Designing a helical minibinder against a bacterial HNH endonuclease

This site on a bacterial HNH endonuclease posed a problem of mixed chemistry. A short helical stretch presented hydrophobic side chains, while the loops beside it carried charges of both signs and exposed backbone groups. A binder had to cover the greasy patch while offering partners to the polar groups it screened from water.

The target sequence was: MNRWNIPDWLEQEVTQRDTHCVYCGVEFSHSSQSRKSRPSWEHIINDATIITRSNIARCCVSCNASKGAKPLPVWLESSYCKNRNITKDSVAPVVRNALESDPFLKLY

The starting design, a 63-residue minibinder, was: VKKKKSKKEKKKLRKIIYAIMKILRRGLYKKTEYLSEKGMEKEKKKYQKKMKKIAKALMKLIQ

In silico complex, binder last:
Amino acid sequence: MNRWNIPDWLEQEVTQRDTHCVYCGVEFSHSSQSRKSRPSWEHIINDATIITRSNIARCCVSCNASKGAKPLPVWLESSYCKNRNITKDSVAPVVRNALESDPFLKLY
Amino acid sequence: VKKKKSKKEKKKLRKIIYAIMKILRRGLYKKTEYLSEKGMEKEKKKYQKKMKKIAKALMKLIQ
């Protein structure tokens, strides 16, 4: 539960906020979904020291593995995202806010 | 008197500027979360605008 040093209050808030993958929109399930659609902890900006509501999210294992350490704008142009219609306009609000308000995203 | 910058010196400068921008980005996320928690939305937007100007200036240095 604290493998990424995410405090309990933030874990609870993000779990309640992110009921679907913030990237592809798949709904998380407890019992019948594939391992690839299970939730995983996501740093929107790939910096483990940024432990805030605006950087910590839940995405499916598949999107997490595909994105890896890639900068978000670079990953959104990947064939993985194209094939799944994952765009800057379709992602969850927490991701859209980062795209719109983080002036350092383009440094990748 | 101006010195010519070698490829090595330009690469070293970019590395330093990237490190500075990483530190500034960490501060951006933490301070905007703090201001949002306090309901200080005007102060948050002012800070974001200032950080946007600083980021633009730093990006010009590494082009």

All structures and binding outcomes described here were predicted computationally, and none was measured.

In the starting model, the binder's first helix spanned both surfaces. Its M21, L24, R25 and L28 gathered around target F104, joined by M51 and A55 from the second helix. Binder R26 paired with target D47, binder Y29 hydrogen-bonded to target D102, and binder E33 and E37 both formed salt bridges with target R53. Every change was made in the binder, and each design was built on the template, meaning the best design up to that point.

The first design, M21F, was predicted to bind far more weakly than the template. The methionine had rested against target F104 and L107, but with phenylalanine the binder could not be placed reliably. A rigid ring may have been too bulky for a space that accommodated a flexible chain.

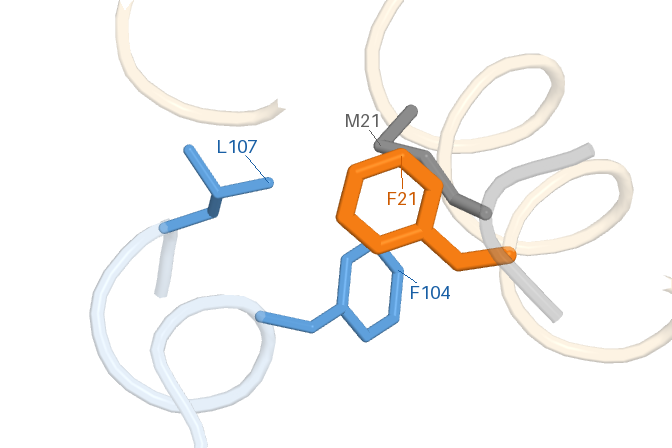
Binder M21F beside target F104 and L107, with the old side chain in gray, the new one in orange and target residues in blue. The close-ups each come from a single predicted structure, whose polar contacts are dashed; the description keeps to bonds found in a majority of the models.

M21Y was also predicted to diminish binding greatly. The tyrosine touched target F104 and hydrogen-bonded to its backbone, but gave up the contact with target L107, and binder R25 lost its own bond to that backbone. The new hydrogen bond apparently did not repay the cost of fitting a ring here.

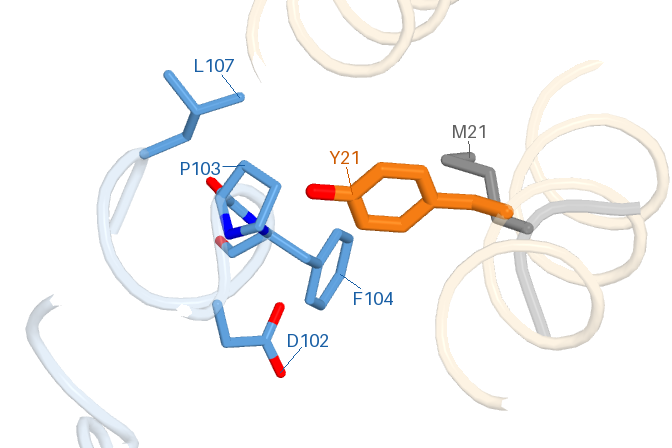
Binder M21Y with target D102, P103, F104 and L107.

With E33N, farther along the first helix, the design was predicted to bind much more weakly. The glutamate had lain against target T52 and engaged both the charge and the backbone of target R53. Asparagine is shorter and cannot form a salt bridge, which may explain why no convincing complex emerged.

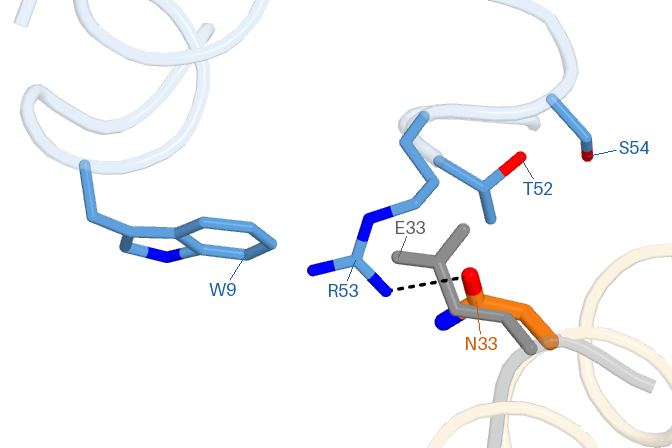
Binder E33N near target T52, R53 and S54.

The charge reversal R26D was predicted to diminish binding sharply. The arginine had paired with target D47, hydrogen-bonded to target T49 and leaned on target I50. The new model was too uncertain to read, but aspartate would probably have replaced attraction to the target's acid with repulsion.

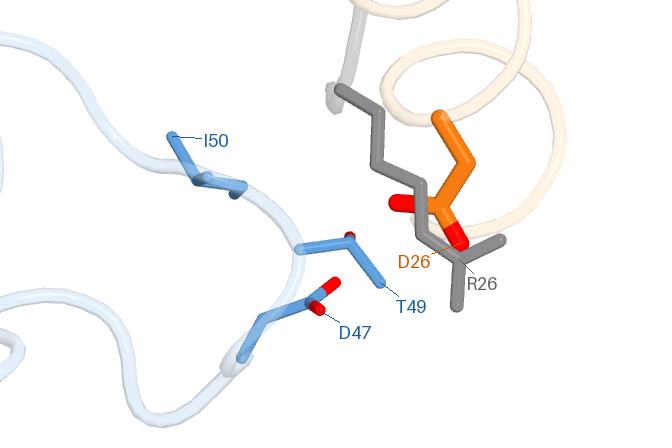
Binder R26D with target D47, T49 and I50.

A design combining K38S in the first helix with L58M in the second was predicted to bind far more weakly. Neither original residue had a consistent partner on the target, and the variant found no reliable placement. The contacts did not explain the loss, and neither change could be blamed individually.

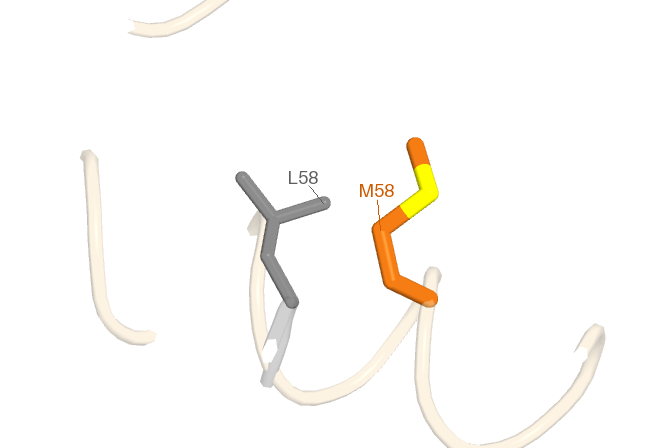
Binder L58M, overlaid on the template's pose, with no target residue near enough to show.

Together, R25H and E33H were predicted to diminish binding severely. Binder R25 had touched target I45 and bonded to the backbone of target F104, while binder E33 had held target R53. The histidines left the binding arrangement unresolved. They plausibly lacked arginine's reach and glutamate's negative charge, though their effects could not be separated.

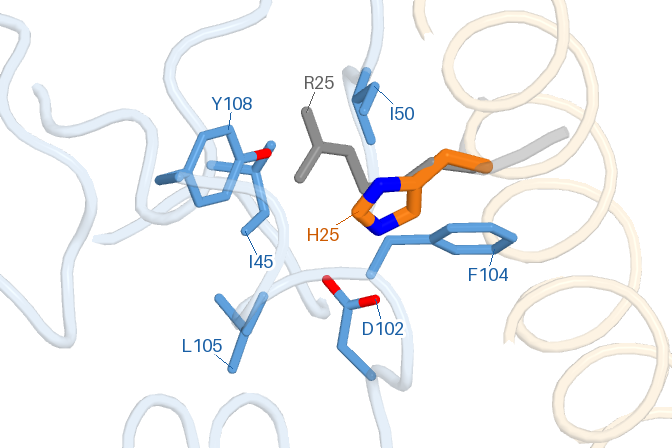
Binder R25H, overlaid on the template's pose, among target I45, D102, F104 and Y108.

M21A was predicted to boost binding, and this design became the template. Alanine kept contact with target F104 while letting go of target L107. Nearby, binder R25 traded its backbone hydrogen bond for a salt bridge with target D102 and contact with target L105, and binder E33 gained a bond to the backbone of target S54. Taken with the two aromatic replacements, this suggested that position 21 was cramped and that a small side chain let the helix settle more favorably.

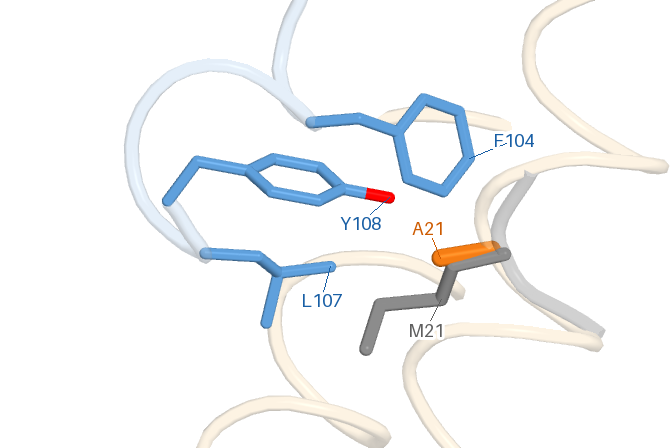
Binder M21A beside target F104, L107 and Y108.

On this template, R25Q was predicted to diminish binding greatly. The arginine had stretched across target I45, F104, L105 and Y108 while pairing with target D102. Glutamine gave no dependable complex, so the model could not show which of those interactions, if any, accounted for the loss.

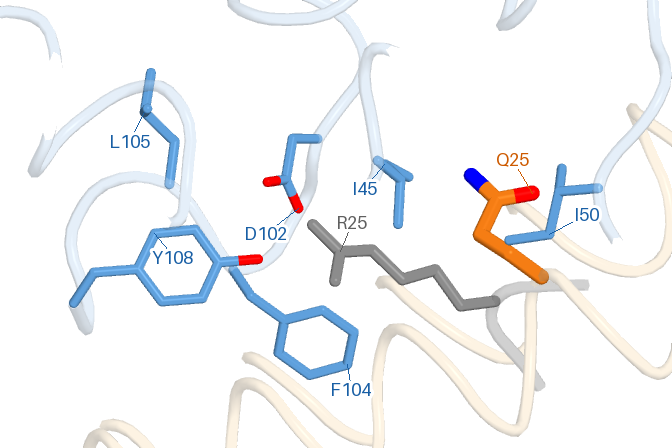
Binder R25Q among target I45, D102, F104, L105 and Y108.

When R25Q was combined with K49D, the design was predicted to bind more tightly, and both changes entered the template. Binder Q25 hydrogen-bonded to target D102 and Y108 and lay against target F104. Binder position 49, in the second helix, had no lasting contact with the target as either lysine or aspartate. K49D was all that distinguished this design from the previous one, yet its contacts did not explain the reversal. It might have eased repulsion within the lysine-rich binder, but it was never tried alone.

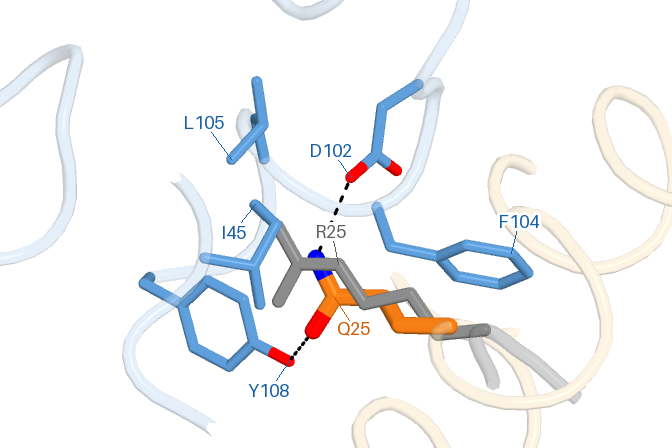
Binder R25Q with target I45, D102, F104, L105 and Y108.

The K30G design was predicted to bind much more weakly. In the template, this first-helix lysine had hydrogen-bonded to the backbone of target T49, whereas the glycine variant had no well-defined position on the target. Losing that bond may have mattered, as may glycine's tendency to loosen a helix.

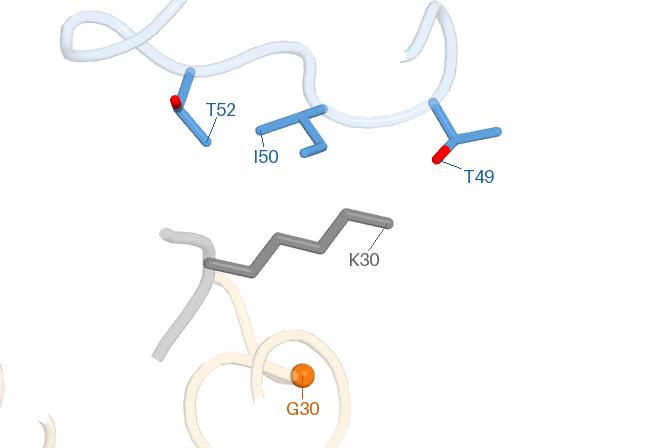
Binder K30G, overlaid on the template's pose, near target T49, I50 and T52.

E37D was predicted to leave binding about the same and was not kept. Aspartate made the same salt bridge with target R53 that glutamate had, suggesting that side-chain length mattered little here as long as the charge remained.

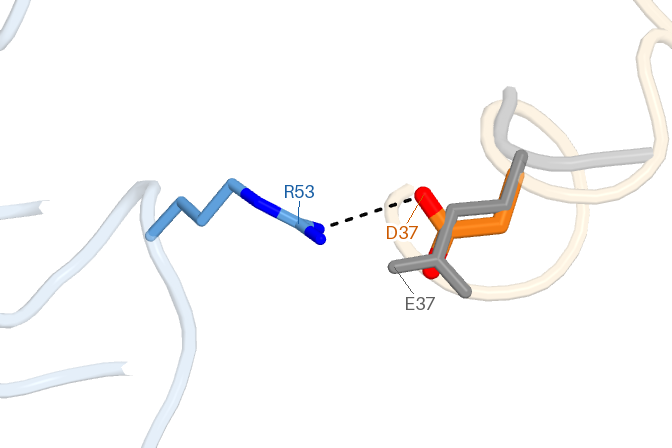
Binder E37D beside target R53.

I62N, near the end of the second helix, was predicted to diminish binding steeply. The isoleucine had only grazed target L107, so direct contact hardly explained why the variant could not be docked with confidence. Asparagine is polar and a poor helix former, and it may have disturbed the binder's own structure.

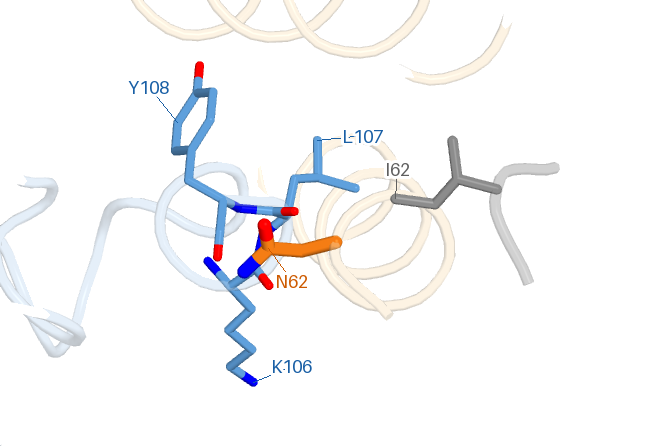
Binder I62N, overlaid on the template's pose, near target K106, L107 and Y108.

K52S, also in the second helix, was predicted to boost binding and was carried into the template. Serine touched target P103 just as lysine had, and the differences appeared elsewhere. Binder L58 reached target F104, binder Q25 shifted from target Y108 to target I45, and binder Y18 lost a hydrogen bond to the backbone of target L107. The smaller residue perhaps let the second helix sit more snugly over the hydrophobic patch.

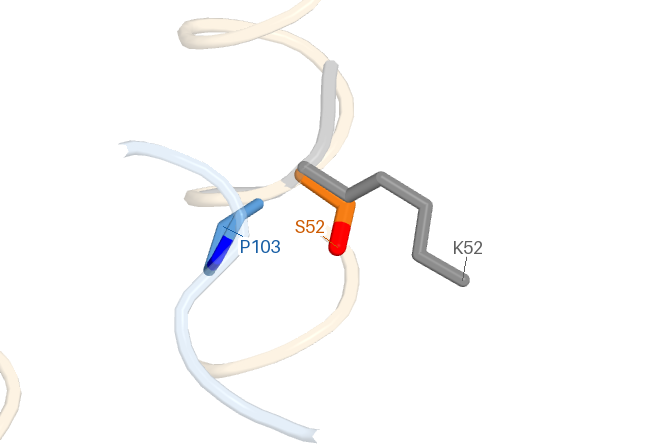
Binder K52S beside target P103.

A design carrying L58Q and M59L was predicted to bind far more weakly. Binder L58 had covered target F104 and L107, and binder M59 had lain along target K106 and L107. No trustworthy arrangement remained. A polar amide in the hydrophobic patch seemed the likelier cause, although this pair alone could not establish that.

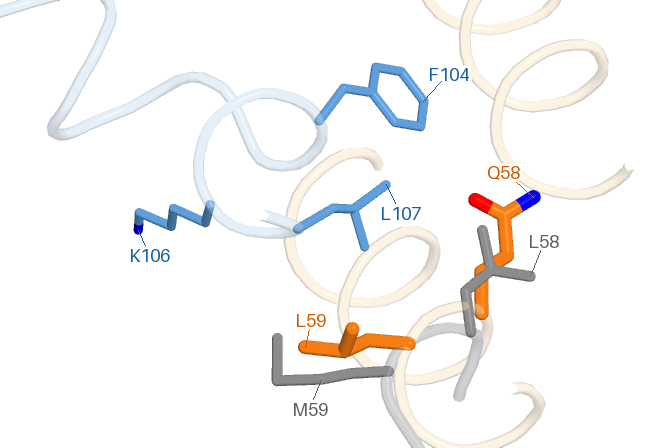
Binder L58Q and M59L with target F104, K106 and L107.

L58Q by itself was likewise predicted to diminish binding greatly. The complex again became uncertain, so this change was sufficient for a large loss. Glutamine probably could not replace leucine against target F104 and L107, where its amide would shed water without finding a hydrogen-bond partner.

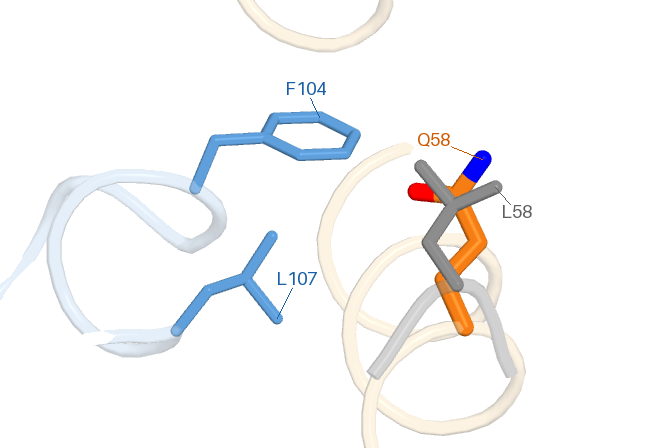
Binder L58Q beside target F104 and L107.

With K56D and M59L, the design was predicted to bind about as tightly as the template, which stayed in place. Leucine preserved methionine's contacts with target K106 and L107, and binder D56 formed a salt bridge to target K106 where the lysine had had no regular partner. Binder Q25 moved from target I45 back to target Y108, while binder Y18 lost touch with target L107. The gains and losses may have cancelled, or the new salt bridge may simply have been worth little.

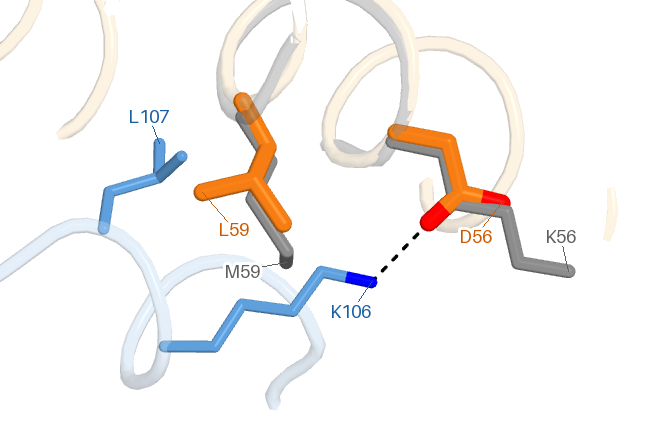
Binder M59L and K56D with target K106 and L107.

E37D, tried again on the template that now held S52, was once more predicted to leave binding essentially unchanged. Either acid reached target R53, and the glutamate was retained.

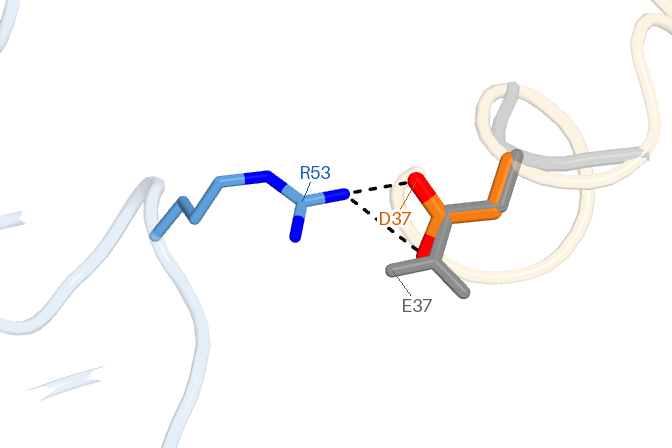
Binder E37D with target R53.

L28F, in the first helix, was predicted to make little difference to binding and was not adopted. The ring kept leucine's contacts with target D102 and F104 and extended to target S101 and P103. Binder Y18 regained its bond to the backbone of target L107, but binder A21 parted from target F104. There seemed to be room for a ring here, though the wider coverage brought no net benefit.

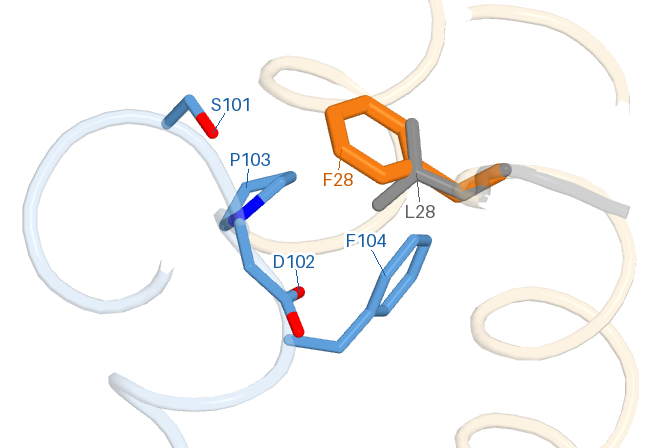
Binder L28F with target S101, D102, P103 and F104.

The best design overall carried M21A, R25Q, K49D and K52S, and it was predicted to bind far more tightly than the starting design, with a confidently modelled interface. Its sequence was: VKKKKSKKEKKKLRKIIYAIAKILQRGLYKKTEYLSEKGMEKEKKKYQDKMSKIAKALMKLIQ

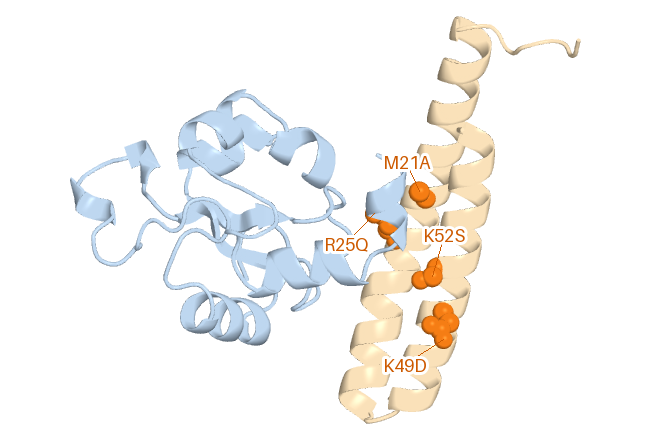
The whole final complex, with the target in pale blue, the binder in pale orange and the side chains that differ from the start as orange spheres.

On the hydrophobic side of the site, the predictions favored enclosing target F104 with binder A21, L24, L28, M51, A55 and L58, while binder Y18, M59 and I62 covered target L107. In the binder, position 21 did best with alanine and poorly with aromatic rings, whereas position 28 accepted leucine or phenylalanine. Positions 58 and 62 favored hydrophobic side chains over amides, and position 52 favored serine over lysine beside target P103.

On the polar side, the predictions favored complementary charges, with binder R26 facing target D47, and binder E33 and either acid at position 37 facing target R53. Binder Q25 and Y29 supplied hydrogen bonds to target D102, although glutamine was favored only in the company of binder D49. The changes to avoid along this face of the binder were an acid at position 26, glycine at position 30 and a shorter, neutral side chain at position 33.